# Side-chain replacements in a minibinder against 5-formyltetrahydrofolate cyclo-ligase

Target, 5-formyltetrahydrofolate cyclo-ligase from Bacteroidota: MIKQEIRSKKLNQRLALSKNECDELSEKIGERFLSQVDLSSIRVLHIFLPIISRKEPDTRIIINGIKKDFPFIRISLPRVEGDQMVNFYLGKETRLEKNKWGIEEPVSGIPTSTEEIDLVVVPLLAFDREGNRLGYGKGFYDKFLNQCRRDCQKIGLSYFGPEDELIPTDTHDVPLNAVITPMQVYKFKS

Starting 65-residue minibinder: EDEVLEFLAERVREGLRRGVKDWLAFFRRAREELRRRGLDTELVDALIVFFGDPDSEEYRYQFAR

This is the structural model for those sequences.
Amino acid sequence: MIKQEIRSKKLNQRLALSKNECDELSEKIGERFLSQVDLSSIRVLHIFLPIISRKEPDTRIIINGIKKDFPFIRISLPRVEGDQMVNFYLGKETRLEKNKWGIEEPVSGIPTSTEEIDLVVVPLLAFDREGNRLGYGKGFYDKFLNQCRRDCQKIGLSYFGPEDELIPTDTHDVPLNAVITPMQVYKFKS
Amino acid sequence: EDEVLEFLAERVREGLRRGVKDWLAFFRRAREELRRRGLDTELVDALIVFFGDPDSEEYRYQFAR
């Protein structure tokens, strides 16, 4: 199947990066996100914590920058429960623990209603020139994004540029508004 | 942990250069090599799940994001 072939290619391309390369690319992504994404109307920003073993972009750079330069933005972190995400505000009382899969997630905190979320930072393995994305498989973020408001901004992070060919989609897939790479911001028609 | 990550980066770079097509078999061999060296296999175990059985509960839980 073409989707699984793209997932395999992009995951292996990511795994071939050294730790130093990941760190350098993540710094560039974080700096570009903080300087070029319009955060002036954002009150609640949802963002994943990186899975280091899968060499995801280091979103902690964005989290720290928001805390420093945009302190009135509330940060929401995901926790996986069964087939759903439950989201919690990051605050003084929030406790983070690694689960048995090595993934950091909040174990305590004030729940975030999906209606409150103004911007989601979306994990991906690949994206195309139309803002379609490919994740790890089961459409988990597509389900979540369909519950968010239509005006919620959906922004991906990627070490690499877009795929040359359009990624196959179905009618329930939710496209991105933009993707931040180390070299540029890719914006898509809303 | 960093040692395992760099080991895998080297192996994956070599696999890409050689044109590996069967990544499940590739990572199963990498796991055997890590075991022979007495190194942690948890990362490679997750990759074997990723390339192996996408319908498993373990795949869903580890790759649900």

The site has two parts. The binder's first three helices meet a target helix carrying Ser8, Asn12 and Ala16, while its fourth helix and tail lie among target loops and strands bearing Val80, Trp101 and Tyr136. All structures and changes in binding described here are computed predictions, unconfirmed by measurement.

Each variant is compared with the parent sequence, the best design up to that point, and its replacements are retained only if it is superior.

## The first helix and the C-terminal tail

The variant combining Glu6Met and Leu16Tyr is predicted to be strongly deleterious. In the parent sequence, both positions lie on the first helix: Glu6 hydrogen-bonds to the backbone of target Lys19, and Leu16 rests against target Asn12. The variant cannot be placed reliably on the target, so its contacts cannot show which replacement is responsible.

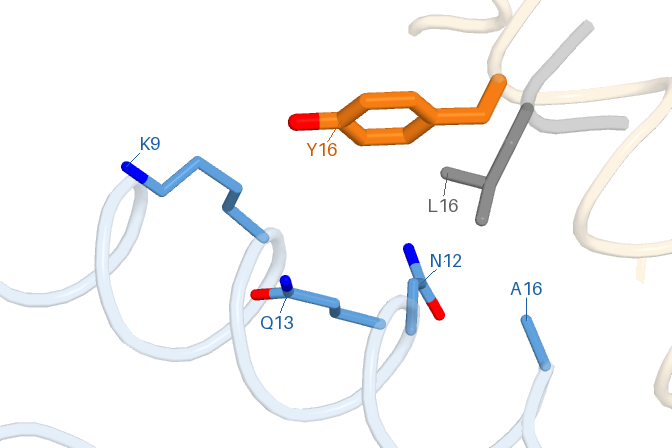
Leu16Tyr beside target Lys9, Asn12, Gln13 and Ala16, with the old side chain gray, the new one orange and target residues blue. In every panel, a dashed line is a polar contact in that particular model; the text follows the consensus of the predictions, so the two can differ.

Tyr61Phe together with Arg65Ile is predicted to be neutral. On the fourth helix, Phe61 preserves the contact with target Trp101. At the tail, isoleucine gives up arginine's salt bridge to target Glu56 and its packing against Phe48 and Ile51, keeps Tyr141 and adds Pro123. Nonpolar contact may compensate for the lost charge pair.

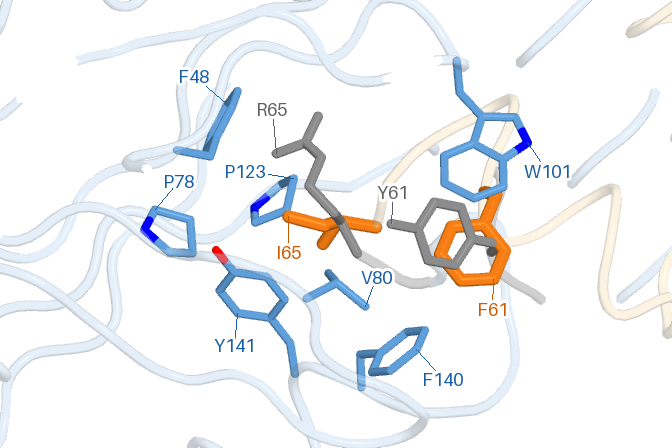
Arg65Ile and Tyr61Phe among target Phe48, Val80, Trp101, Pro123 and Tyr141.

With Phe27Tyr and Arg65Tyr, the design is superior by the score and becomes the parent sequence. Phe27, on the second helix, only grazes the target, whereas the added hydroxyl allows a hydrogen bond to target Asn12. Tyr65 forgoes the salt bridge but packs against target Ile51, Pro78, Ile103, Pro123 and Tyr141, a largely nonpolar pocket that plausibly suits a ring. Either replacement could account for the gain.

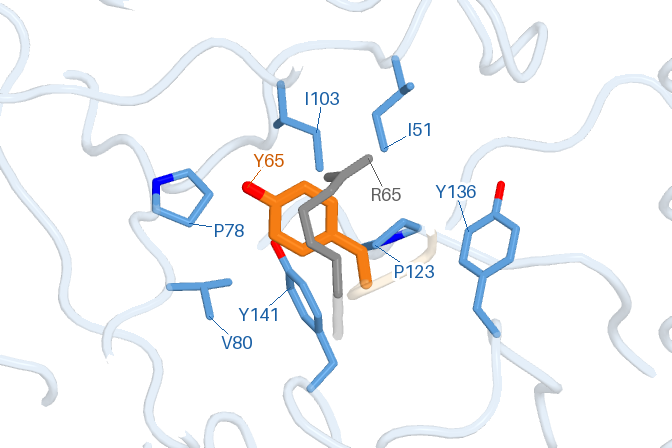
Arg65Tyr among target Ile51, Pro78, Ile103, Pro123 and Tyr141.

## Contacts along the target helix and loops

The score is essentially unchanged by Phe51Met with Glu57Gln. Methionine, on the third helix, packs against target Ser8 as phenylalanine does, suggesting that another sizeable nonpolar side chain can serve here. Position 57, on the fourth helix, makes no lasting contact in either form.

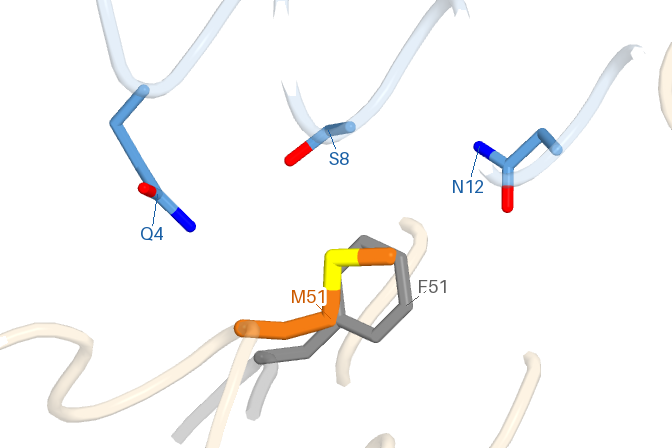
Phe51Met near target Gln4, Ser8 and Asn12.

Trp23Tyr paired with Arg60Ser is inferior by the score. The smaller ring at position 23, on the second helix, still meets target Asn12. On the fourth helix, Ser60 removes a close approach of like charges between Arg60 and target Lys138, but also the packing between them, and binder Tyr59 loses its hydrogen bond to the backbone of target Tyr136. The lost contacts may outweigh the relief from repulsion.

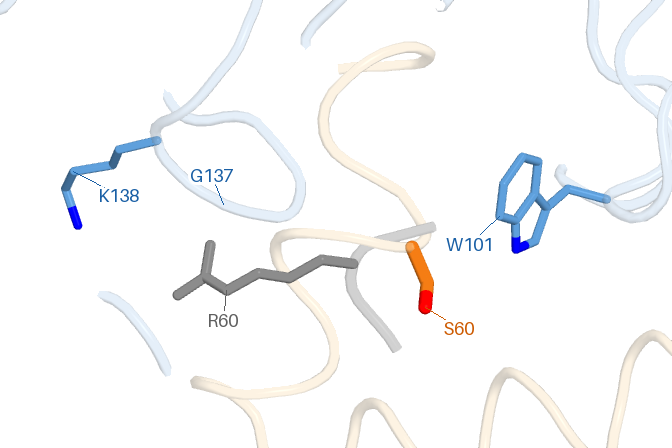
Arg60Ser near target Trp101, Gly137 and Lys138.

A variant carrying Leu16His and Tyr61Trp is predicted to be deleterious. His16 keeps the packing against target Asn12 and adds a hydrogen bond to its backbone. Trp61 spreads across target Val80, Gly82 and Trp101 but lacks tyrosine's hydrogen bond to the Gly82 backbone. Binder Ala9, Leu43 and Leu47 lose contacts while others gain them, so the larger side chains may shift the binder's seating.

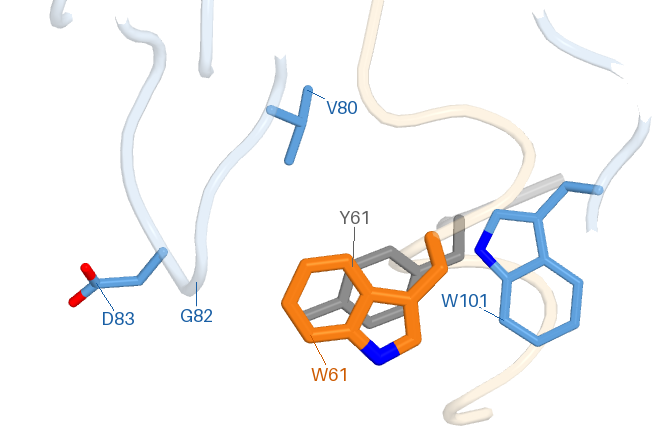
Tyr61Trp beside target Val80, Gly82, Asp83 and Trp101.

On its own, Ala9Leu is inferior by the score. Alanine on the first helix touches target Ala16, and leucine extends to Leu17 and Ser18 as well. However, binder Glu6 loses its hydrogen bond to target Lys19, and binder Leu5 parts from target Lys55. A small residue probably lets this end of the helix sit closer.

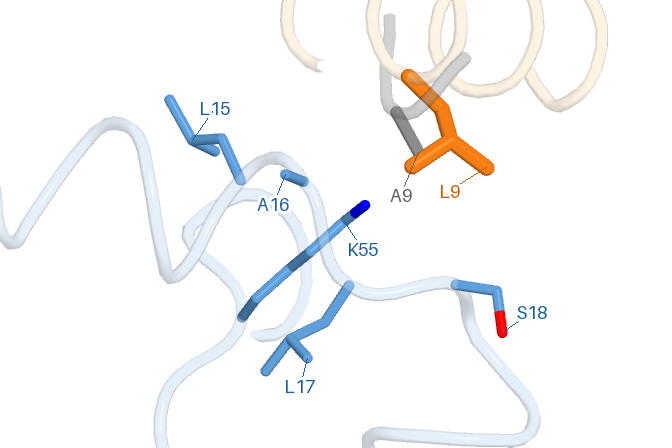
Ala9Leu against target Leu15, Ala16, Leu17, Ser18 and Lys55.

Combining Trp23Tyr with Tyr65Ile gives a markedly inferior score. Tyr23 again maintains contact with target Asn12, but Ile65 retains only target Pro123 from the pocket that tyrosine occupies. Poorer filling is a likely cause, although Trp23Tyr now appears in two inferior variants and may contribute.

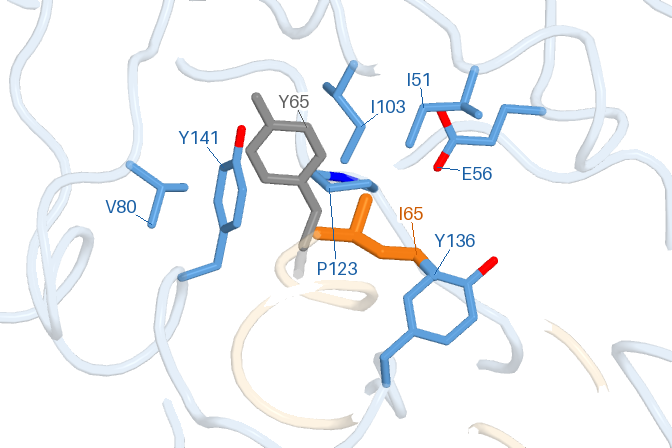
Tyr65Ile among target Ile51, Val80, Ile103, Pro123 and Tyr141.

The single replacement Leu16Trp is predicted to be deleterious. The indole reaches beyond target Asn12 to Lys9 and Gln13, while binder Leu43 and Leu47 lose their contacts with target Arg54 and Leu11, respectively. The same losses accompany His16. Since the tyrosine, histidine and tryptophan variants are all inferior, a ring here probably disturbs the fit of the helical bundle.

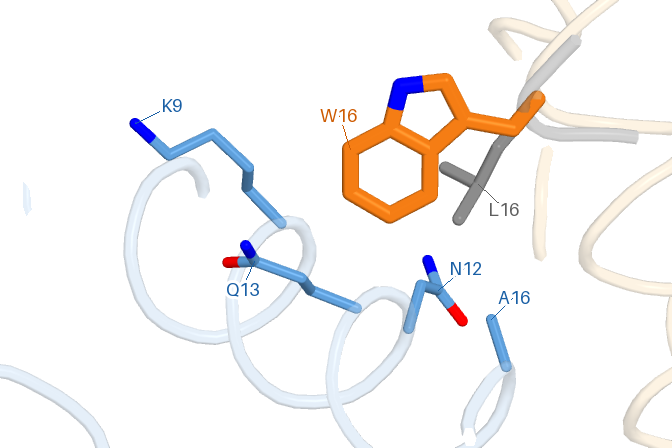
Leu16Trp beside target Lys9, Asn12, Gln13 and Ala16.

## The fourth helix and the helices behind it

Gln62Leu is predicted to be beneficial and is carried forward. Both residues pack against target Trp101, but leucine offers the indole a wholly nonpolar surface, which may explain the gain. The backbone at position 62 also hydrogen-bonds to target Arg54. The tail resettles: binder Ala64 meets target Val80, and Tyr65 hydrogen-bonds to the Val80 backbone while leaving target Pro123 and Tyr141.

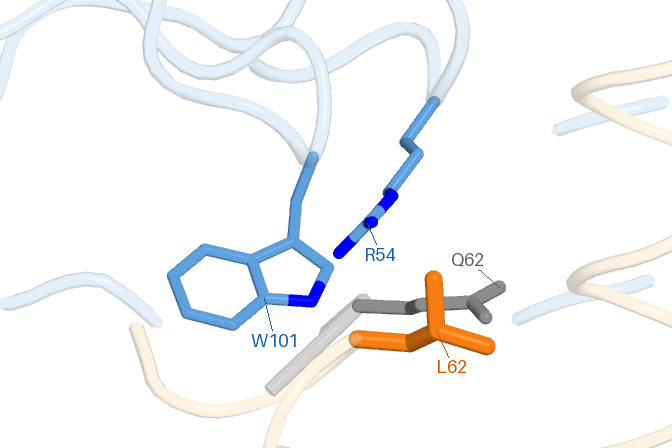
Gln62Leu beside target Arg54 and Trp101.

The variant with Phe50Tyr and Pro54Ala is inferior by the score. Phe50, on the third helix, packs against target Arg7, Leu11 and Tyr136, whereas tyrosine keeps only Leu11, perhaps because its hydroxyl is poorly accommodated. In the following loop, Ala54 preserves the backbone hydrogen bond to target Lys138, though it lacks proline's rigidity. Binder Tyr65 also loses its hydrogen bond to target Val80.

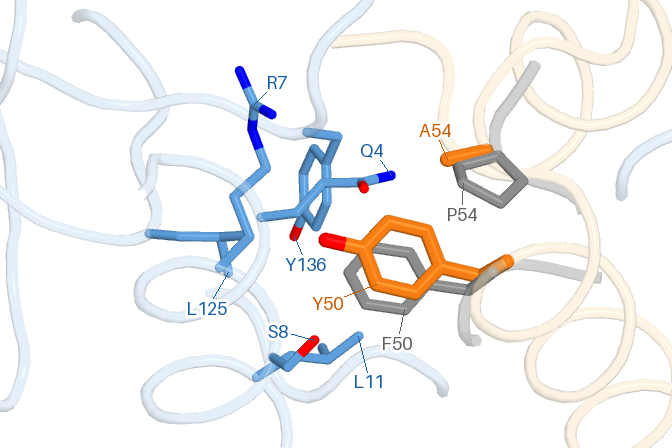
Phe50Tyr and Pro54Ala, with target Arg7, Ser8, Leu11, Leu125 and Tyr136.

Introducing Tyr27Arg and Phe51Asp is predicted to be severely deleterious. In the parent sequence, Tyr27 hydrogen-bonds to target Asn12 and Phe51 covers target Ser8. No dependable binding arrangement emerges for the variant. Exchanging two rings for charged groups could disrupt the interface, the binder's own core, or both.

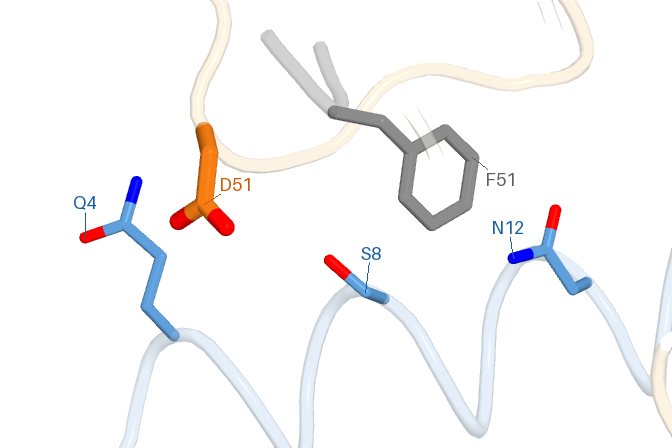
Phe51Asp near target Gln4, Ser8 and Asn12.

Glu1Asp with Glu6Ala is neutral by the score. The binder's first residue has no persistent target contact in either form. Ala6 loses glutamate's packing against target Ser18 and its hydrogen bond to the Lys19 backbone, while binder Asp55 gains a salt bridge to target Lys138. The Glu6 contacts therefore appear dispensable, at least in this combination.

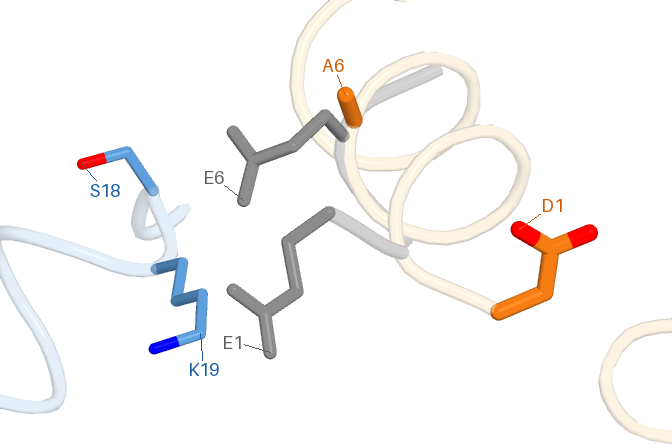
Glu6Ala and Glu1Asp, with target Ser18 and Lys19.

Together, Leu43Ile and Arg60Lys are superior by the score, and both enter the parent sequence. Ile43, on the third helix, keeps leucine's contact with target Ser53. Arg60 in the parent only brushes target Gly82, Asp83 and Lys138, whereas Lys60 packs against Asp83 and Phe140 and forms a salt bridge with Asp83. That charge pair is the more apparent explanation, but neither replacement is tested alone.

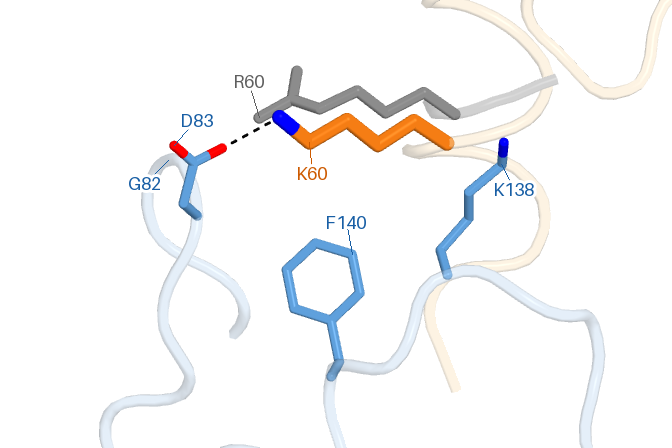
Arg60Lys among target Gly82, Asp83, Lys138 and Phe140.

Glu6Tyr combined with Phe51Gln is far inferior by the score. Tyr6 holds neither of glutamate's contacts with target Ser18 and Lys19. Gln51 hydrogen-bonds to target Ser8 in place of phenylalanine's packing against Ser8 and Asn12. Because the Ala6 and Met51 variants are neutral, lost nonpolar bulk at position 51 is a plausible cause, although tyrosine at position 6 may impose its own cost.

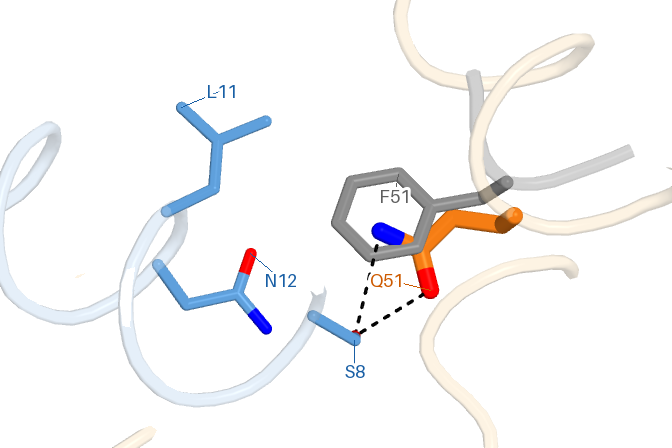
Phe51Gln beside target Ser8, Leu11 and Asn12.

## The interface as a whole

The best design carries Phe27Tyr, Leu43Ile, Arg60Lys, Gln62Leu and Arg65Tyr. It is far superior to the starting design by the score, and its interface is predicted with confidence.

Final sequence: EDEVLEFLAERVREGLRRGVKDWLAFYRRAREELRRRGLDTEIVDALIVFFGDPDSEEYKYLFAY

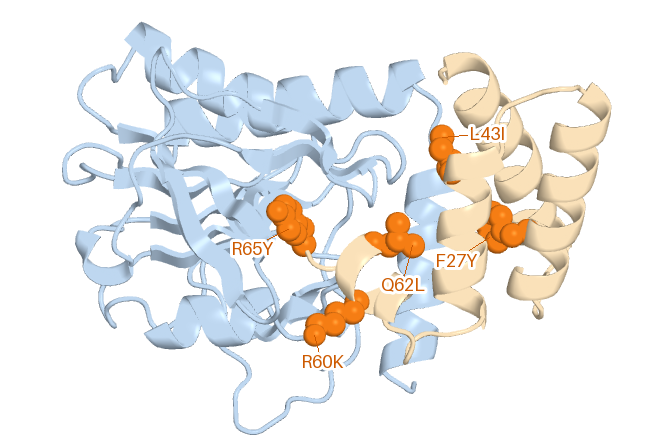
The final complex, with the target pale blue, the binder pale orange and the side chains that differ from the start shown as orange spheres.

Along the target helix, the predictions favor a close, largely nonpolar fit: alanine at binder position 9, leucine at 16, phenylalanine at 50 and phenylalanine or methionine at 51. They also favor keeping binder Trp23 and Tyr27 beside target Asn12, the latter as a hydrogen-bonding partner.

Among the target's loops and strands, they favor leucine at binder position 62 against target Trp101, lysine at 60 opposite target Asp83, and tyrosine at 65 in the pocket formed by target Pro78, Val80 and Ile103. Binder positions 1 and 57 appear tolerant of conservative replacements.

The predictions disfavor enlarging binder position 9 or placing a ring at 16, even when this adds local contacts. Less certainly, because the evidence comes from paired replacements, they disfavor a hydroxyl at 50, a polar or charged residue at 51, and short side chains at 60 or 65.